Student: The target is the N-terminal domain of the bacterial RsbT co-antagonist protein RsbRD: MGDMIYQKLVDLIQDNADQLTKRLMRDILGREETKSYKTLPEKEVYWRVFDVYSRLDSWLSKDKEKGEIKLHYTELGKKRFHENIPLSDLVMTLLLIKRHLWIYVMENQFYDSSFELSRALELNNKVVLFFDRAIYFAVMGYEDEMRKSLNKAV

The starting design is a 68-residue minibinder: MKFLSLEEIIEKMFPGLEKSVVEELKEEVKKVLGDRYSEKEDDFWFLAGEVYNILLTEYAKYLEEKEQ

Here is the predicted structure of the unmutated complex.
């Protein structure tokens, strides 16, 4: 019973990943804090965001999450540095991906009486941990490339 | 981006609540957020994860009190 509500929430996001990604894309392309994303190939930004929502269960998995998150988001940070995306725009985009996830859950899932509220809160904790790690490794990757760029100026 | 109101969100998450309980949950969100509460929807919903957590926690308390 508790696993049912957790899986329902994950499935809600994964099954609607296209809609969520399109909402996120409209948001980040329309706001000052992330307008630099207009300079990126739209399809690549789409697929990177879509990968978060469509594979949410995988990203939240304990068994592989640390290694895969580190590798993927370190590489993202390095890539955004070379694309001249401000670090703040990169971080804001990750925060907005998280925001759209929660808004969608609250709009589309209900609770009518449940011992399962602890399982819904467990999803919250896992999502927080994933985005904390993703942001940290993206910043690390970005800083590493920036440091290499400064050293080449010698 | 167009947002549902906090009241509408509570009613979607917990259907069938009396209006007075919905208002109590709205007030608890405002109380817990304190100075972080914003009348501007974009600023307010930047805290969507926090709002979700507050609502689930306060709804659980409401259910416990009702059983007593």
């Amino acid at each position: 019973m508790g696993d049912m509500i957790y899986q329902k929430l994950v499935d809600l996001i994964q099954d609607n990943a296209d809609q969520l990604t399109k909402r996120l894309m409209r948001d980040i392309l329309g706001r000052e804090e992330t307008k630099s994303y207009k300079t990126l190939p739209e399809k690549e930004v789409y697929w990177r965001v879509f990968d978060v929502y469509s594979r949410l269960d995988s990203w939240l998995s304990k068994d592989k999450e640390k290694g895969e998150i580190k590798l993927h988001y370190t590489e993202l940070g390095k890539k955004r540095f070379h694309e001249n995306i401000p670090l703040s725009d990169l971080v804001m985009t990750l925060l907005l991906i998280k925001r759209h996830l929660w808004i969608y859950v609250m709009e589309n899932q209900f609770y009518d009486s449940s011992f399962e509220l602890s399982r819904a809160l467990e999803l919250n904790n896992k999502v927080v941990l994933f985005f904390d790690r993703a942001i940290y490794f993206a910043v690390m990757g970005y800083e590493d490339e920036m440091r290499k760029s400064l050293n080449k100026a010698v | 981006m167009k947002f549902l109101s906090l009241e509408e969100i509570i009613e979607k998450m917990f259907p069938g609540l009396e209006k007075s309980v919905v208002e109590e949950l709205k007030e608890e969100v405002k109380k817990v957020l304190g100075d972080r509460y914003s009348e501007k929807e974009d600023d307010f919903w930047f805290l969507a994860g926090e709002v979700y957590n507050i609502l689930l926690t306060e709804y659980a308390k409401y259910l416990e009190e009702k059983e007593q």

Where do they meet?

Tutor: The binder's opening loop, first helix and third helix cover a hydrophobic target surface around Met106 and Tyr111, flanked by Arg31 and Arg99. All structures and binding effects here are predicted, not measured.

Student: The first mutant has tyrosine in place of Phe46, which packs on target Met92, Leu96 and Arg99, and isoleucine in place of Leu56, which touches target Tyr111, Ala120 and Leu121. Is it predicted to bind more strongly or more weakly?

Tutor: More weakly. Ile56 adds target Leu117, while Tyr46 loses target Leu96. Either change could be responsible.

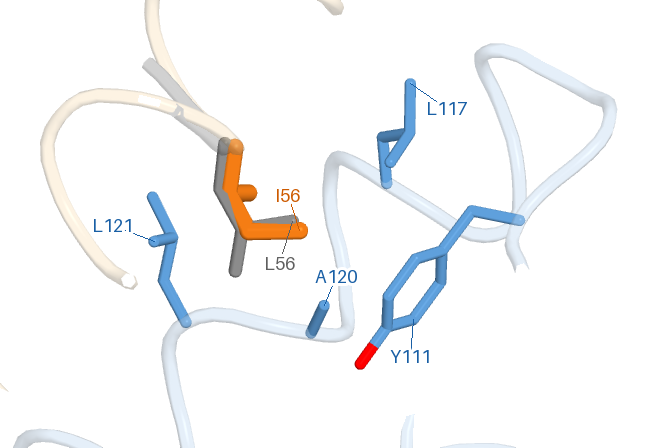
Isoleucine in place of Leu56 by target Tyr111, Leu117, Ala120 and Leu121, with the old side chain gray, the new orange and the target's residues blue. In every panel, a dashed line is a polar contact in that particular model; only those that persist from model to model count as bonds in the text.

Student: Phe14 rests on target Tyr111, and Tyr52 hydrogen-bonds to it while touching target Trp102 and Met106. With valine in place of Phe14 and tryptophan in place of Tyr52, does predicted binding at least match the running best, still the starting design?

Tutor: No, it falls short. Trp52 reaches more of the target, but Val14 only grazes it. The extra bulk may not repay the lost ring.

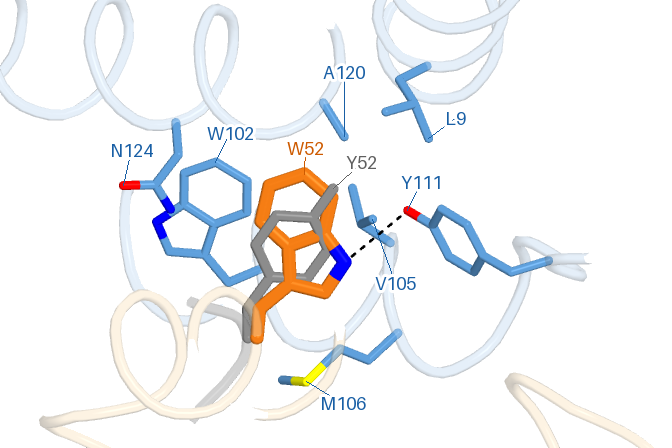
Tryptophan in place of Tyr52, with target Trp102, Met106 and Tyr111.

Student: Asp42 forms salt bridges with target Arg31 and Arg99. Is threonine in place of Asp42 expected to increase affinity?

Tutor: No, a large decrease is expected. Thr42 holds no lasting contact, probably because it lacks the charge to pair with arginines.

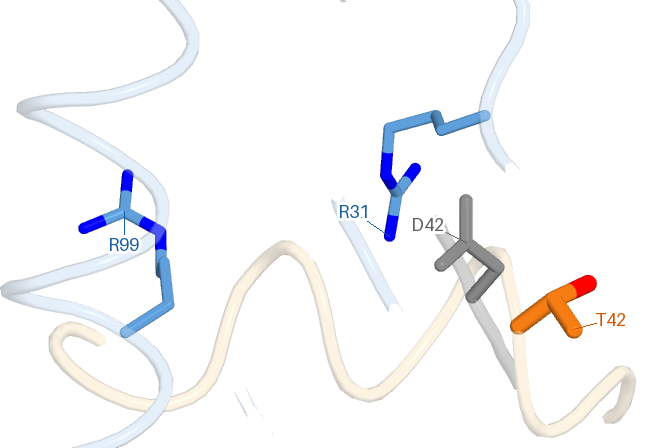
Threonine in place of Asp42, with target Arg31 and Arg99.

Student: Ala60, in the third helix, just brushes target Leu117. Does lysine in place of Ala60 give a stronger or weaker predicted binder?

Tutor: A stronger one, which becomes the running best. Lys60 lies against target Ser114 and Leu117, and binder Glu64 gains a hydrogen bond to that serine. The longer chain probably extends the interface.

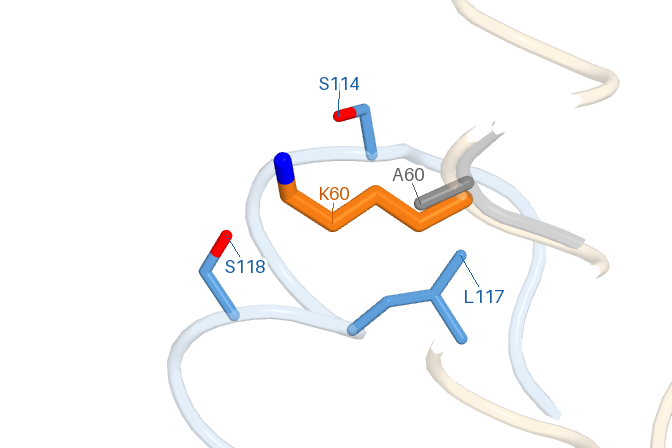
Lysine in place of Ala60, with target Ser114 and Leu117.

Student: Leu4, in the opening loop, leans on target Glu107. Does tyrosine in place of Leu4 meet the new standard?

Tutor: No, it is predicted to fall below it. Tyr4 hydrogen-bonds to that glutamate, but binder Phe3 loses target Ile103 and Tyr59 loses target Leu117, perhaps outweighing the bond.

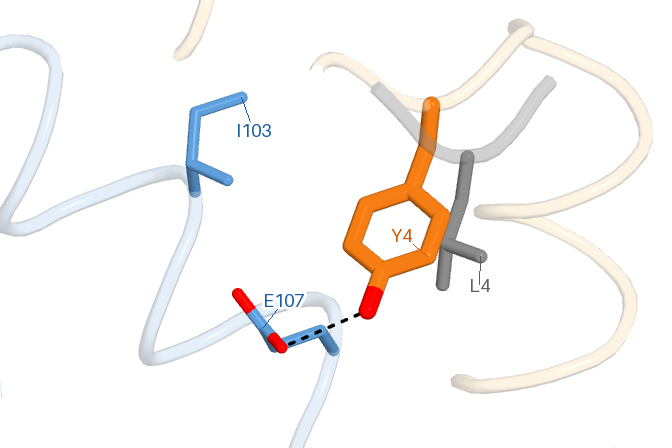
Tyrosine in place of Leu4, with target Ile103 and Glu107.

Student: Should glutamate in place of Asp42, the partner of both target arginines, raise affinity?

Tutor: No, the prediction is a steep drop. Both salt bridges survive, but a backbone hydrogen bond to target Arg99 goes, and binder Phe46 leaves target Leu96. The longer chain may shift the local fit in this design.

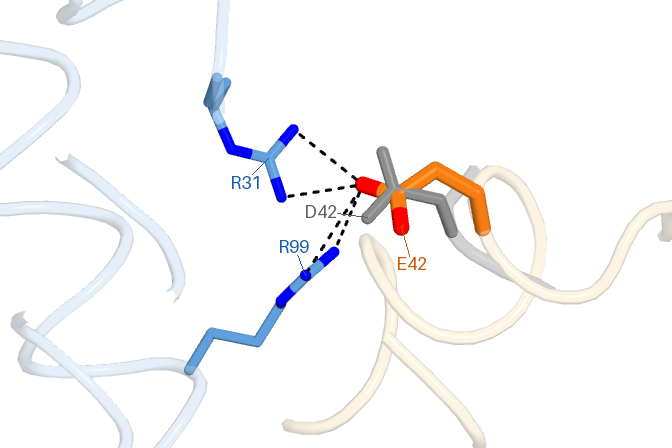
Glutamate in place of Asp42, with target Arg31 and Arg99.

Student: Met13 packs on target Met106 and Tyr111, and Lys60 on target Ser114 and Leu117. Is asparagine in place of Met13, with alanine in place of Lys60, predicted to be stronger or weaker?

Tutor: Much weaker. Asn13 trades its packing for a hydrogen bond to the target backbone, and Ala60 undoes the earlier gain. Both probably contribute.

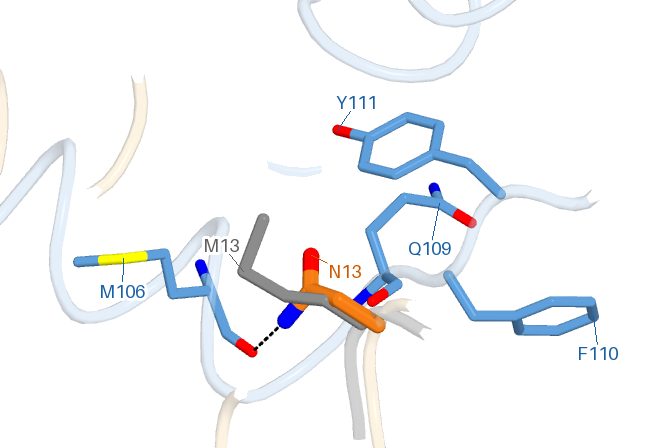
Asparagine in place of Met13, with target Met106 and Tyr111.

Student: Ile9, in the first helix, contacts target Met106 and Glu107. Does glycine in place of Ile9 keep up with the running best?

Tutor: No, its predicted binding trails far behind. Gly9 scarcely reaches target Met106, and binder Met13 stops packing on target Tyr111. Glycine likely leaves a gap and may loosen the helix.

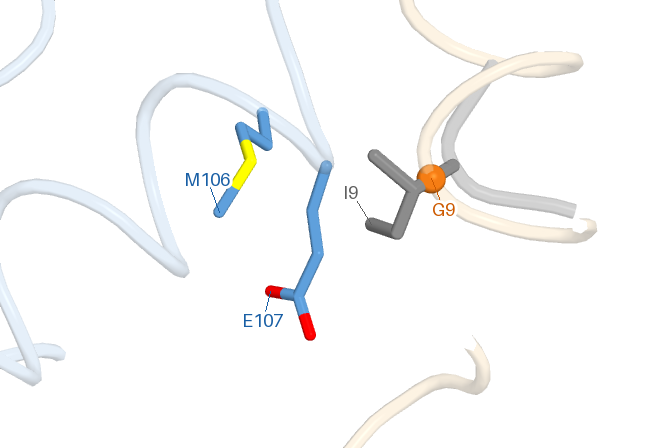
Glycine in place of Ile9, with target Met106 and Glu107.

Student: Phe46 covers target Met92 and Leu96. Is aspartate in place of Phe46 expected to improve affinity?

Tutor: No, a decrease is expected. Asp46 forms a salt bridge with target Arg99, which apparently cannot replace the ring's hydrophobic packing.

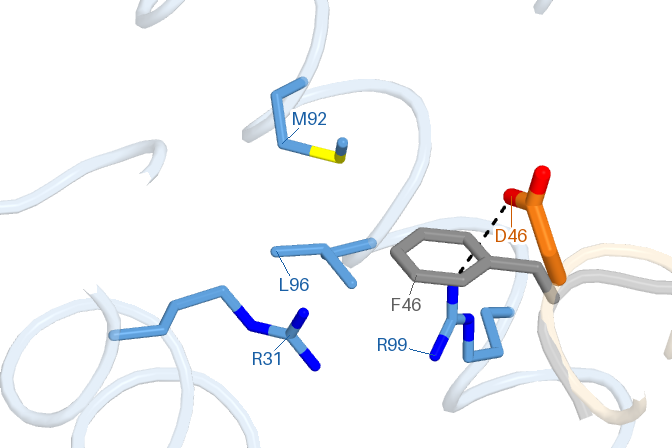
Aspartate in place of Phe46, with target Met92, Leu96 and Arg99.

Student: Besides packing, Met13 makes a backbone-to-backbone hydrogen bond with target Tyr111. Which way does glutamine in place of Met13 move predicted binding?

Tutor: Sharply down. Gln13 still touches target Met106 and Tyr111, but that bond disappears. A polar amide seems a poor substitute on this greasy patch.

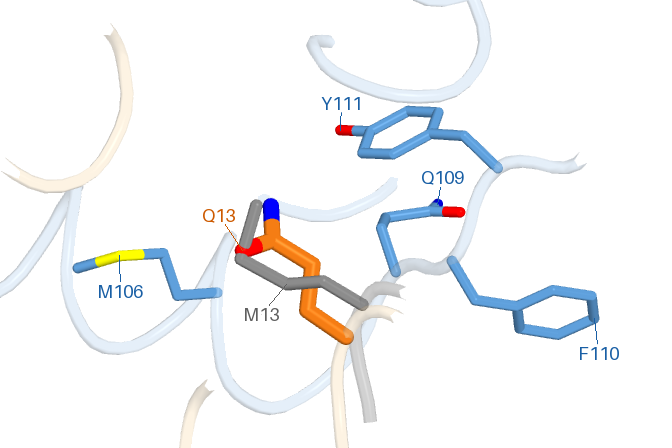
Glutamine in place of Met13, with target Met106 and Tyr111.

Student: Gly49 skims target Trp102 and Asn124, and Asn53 skims target Leu121 and Asn124. Does arginine in place of both at least equal the running best?

Tutor: No, it is predicted to fall far short, with no reliable placement on the target. Two long, charged chains may crowd this face of the helix, though their effects cannot be separated.

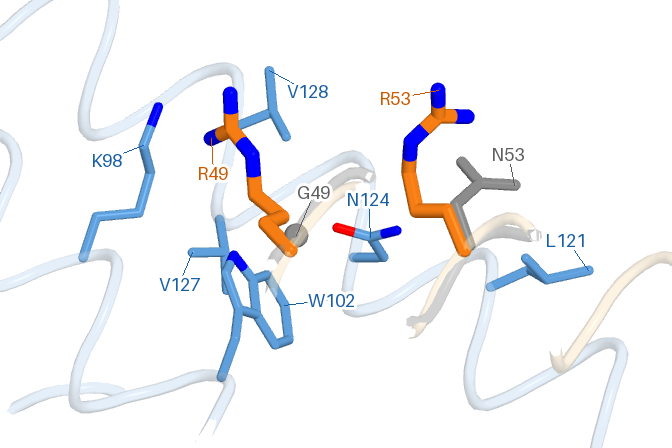
Arginine in place of Gly49 and Asn53, overlaid on the earlier design's pose by target Trp102, Leu121 and Asn124.

Student: Is proline in place of Asp42, with its two salt bridges, expected to strengthen binding?

Tutor: No, a large loss is expected. Pro42 makes only glancing contact with target Arg99, presumably because it offers no carboxylate.

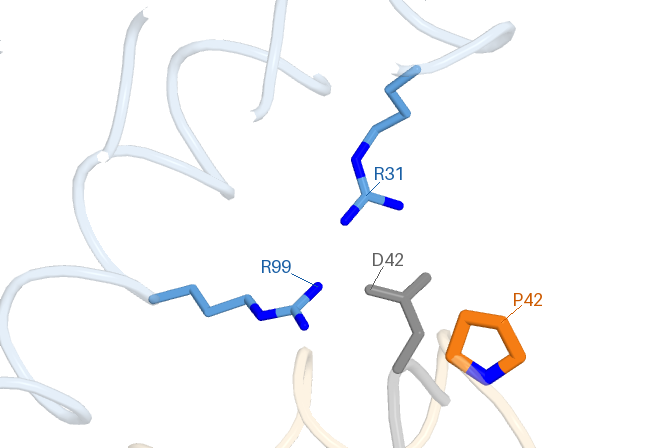
Proline in place of Asp42, with target Arg31 and Arg99.

Student: Phe3 sits against target Arg99 and Ile103, while Ser38, in a loop, has no regular contact. Is tyrosine in place of Phe3, with aspartate in place of Ser38, a stronger or weaker predicted binder?

Tutor: Stronger, and both changes enter the running best. Tyr3 keeps the packing and adds a hydrogen bond to target Arg99. That may explain the gain, but Asp38, though it stays clear of the target, could contribute.

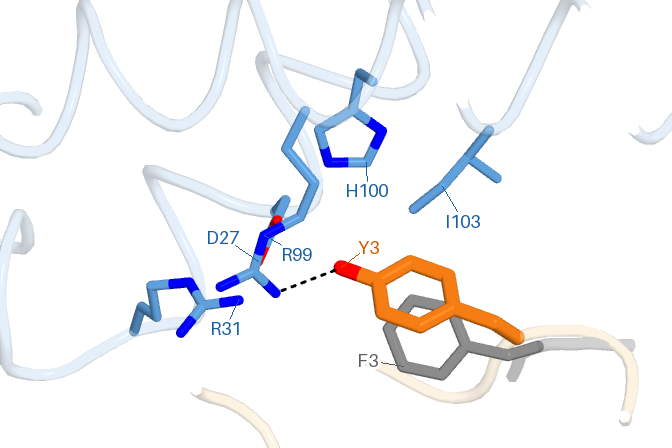
Tyrosine in place of Phe3, with target Arg99, His100 and Ile103.

Student: Glu41, in that same loop as Asp38, has no stable target contact. Does glutamine in place of Glu41 hold the line?

Tutor: No, predicted binding is weaker. Gln41 has no partner either, so its contacts don't explain this. Elsewhere, binder Met13 loses packing on target Tyr111, and Gly49 its backbone hydrogen bond to target Asn124.

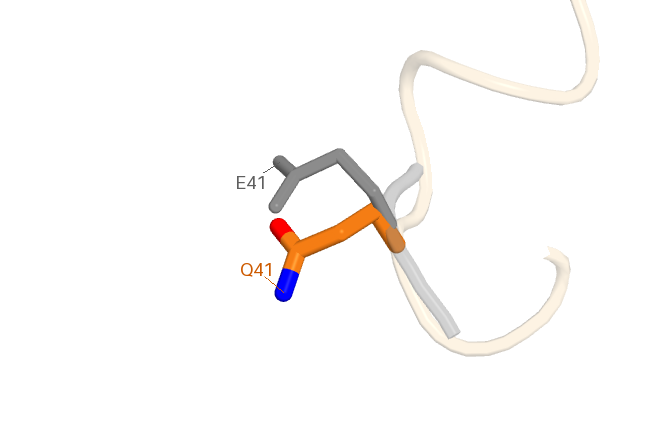
Glutamine in place of Glu41, with no target residue close enough to draw.

Student: Now take glutamate in place of arginine-bridging Asp42, plus alanine in place of Glu58, which makes no steady contact. Is higher affinity expected?

Tutor: No, about the same, so the running best stands. Glu42 retains both salt bridges, and Ala58 stays off the target. Glutamate's earlier cost evidently depends on context, though Ala58, Tyr3 and Asp38 all differ here and the contacts don't show which matters.

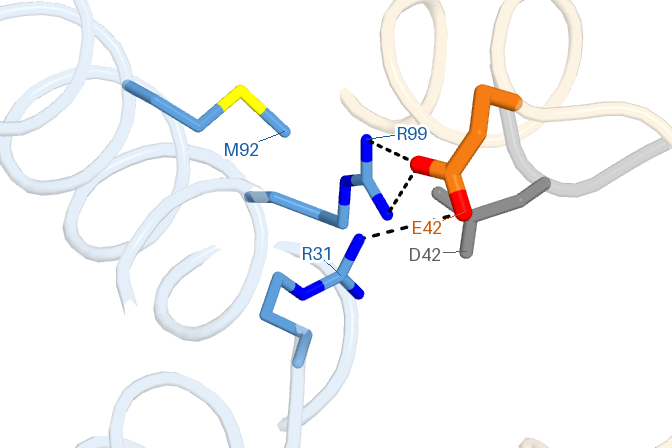
Glutamate in place of Asp42, with target Arg31, Met92 and Arg99.

Student: Ile9 and Met13 both pack on target Met106. Do leucine in place of Ile9 and aspartate in place of Met13 strengthen or weaken predicted binding?

Tutor: They weaken it greatly, and no trustworthy bound arrangement emerges. Given the other polar replacements of Met13, I suspect the aspartate, but leucine is not cleared.

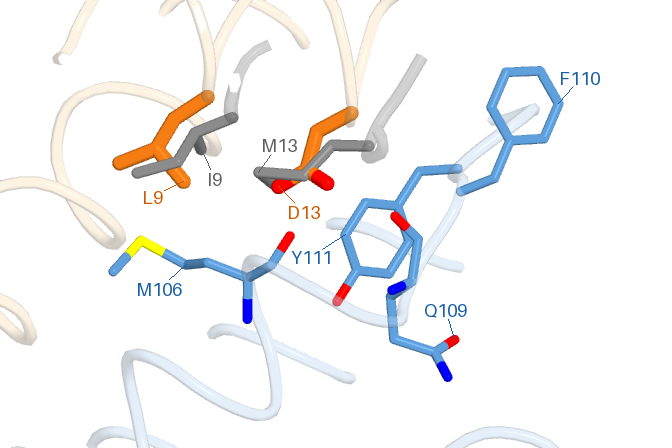
Aspartate in place of Met13 and leucine in place of Ile9, with target Met106, Phe110 and Tyr111.

Student: Lys12 lightly touches target Met106 and Glu107, and Asp42 pairs with the arginines. Is serine in place of Lys12, with lysine in place of Asp42, at least as good as the running best?

Tutor: No, it is predicted to be far worse. Ser12 hydrogen-bonds to the target backbone, but both salt bridges vanish. Positive charge facing arginines is the likelier cause.

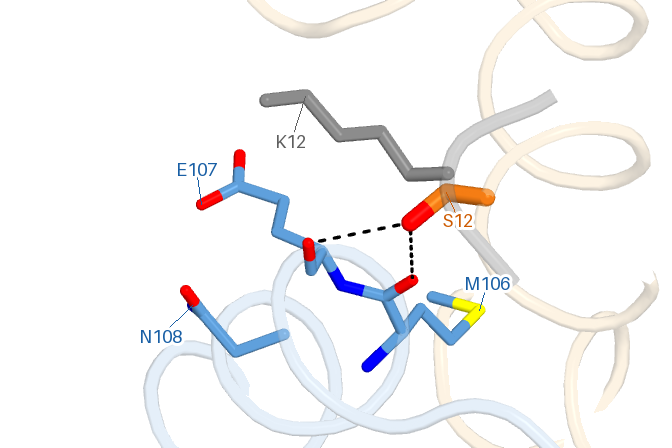
Serine in place of Lys12, with target Met106 and Glu107.

Student: Phe46 now contacts target Met92, Leu95, Leu96 and Arg99. Is tyrosine in place of Phe46, on its own, expected to raise affinity?

Tutor: No, a large decrease is expected. Tyr46 again loses target Leu96, suggesting that a hydroxyl fits poorly here. The contacts don't explain why the drop exceeds that of the earlier Tyr46 or Asp46 mutants.

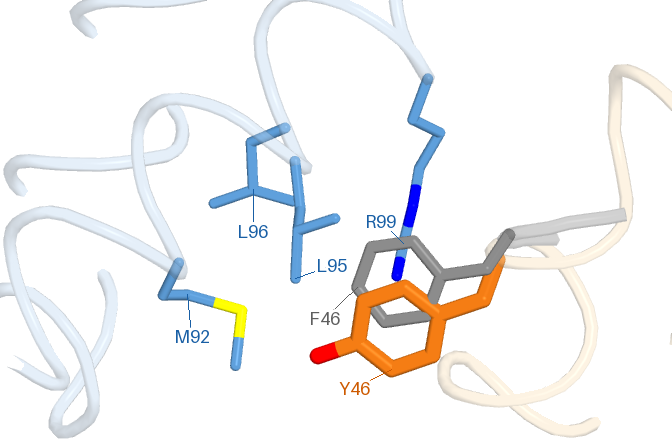
Tyrosine in place of Phe46, with target Met92, Leu95, Leu96 and Arg99.

Student: Which design is best overall?

Tutor: The one carrying Tyr3, Asp38 and Lys60, which has a confidently modelled interface and is predicted to bind better than the start: MKYLSLEEIIEKMFPGLEKSVVEELKEEVKKVLGDRYDEKEDDFWFLAGEVYNILLTEYKKYLEEKEQ

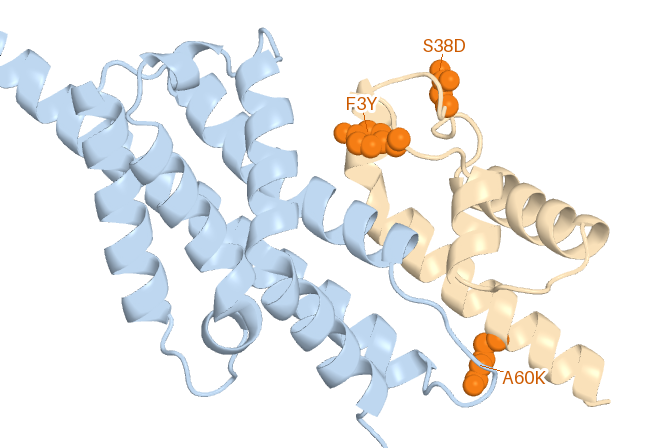
The final complex, with the target pale blue, the binder pale orange and the side chains that differ from the start as orange spheres.

Student: So what does this target want from a binder?

Tutor: The predictions favor a negative charge at binder position 42, facing target Arg31 and Arg99, most dependably aspartate. They favor hydrophobic Ile9 and Met13 against target Met106, and Phe46 over target Met92 and Leu96. Tyr52 and Leu56 pack around target Tyr111, though neither is changed alone. At the edges, Lys60 helps near target Leu117, and Tyr3 beside target Arg99 is favored together with Asp38.

They argue against neutral or positive residues at binder position 42, polar ones at 13 or 46, glycine at 9, and arginines at 49 and 53 together. Leu4 and Glu41 are best kept too. A new hydrogen bond or salt bridge is not predicted to pay when it costs hydrophobic packing.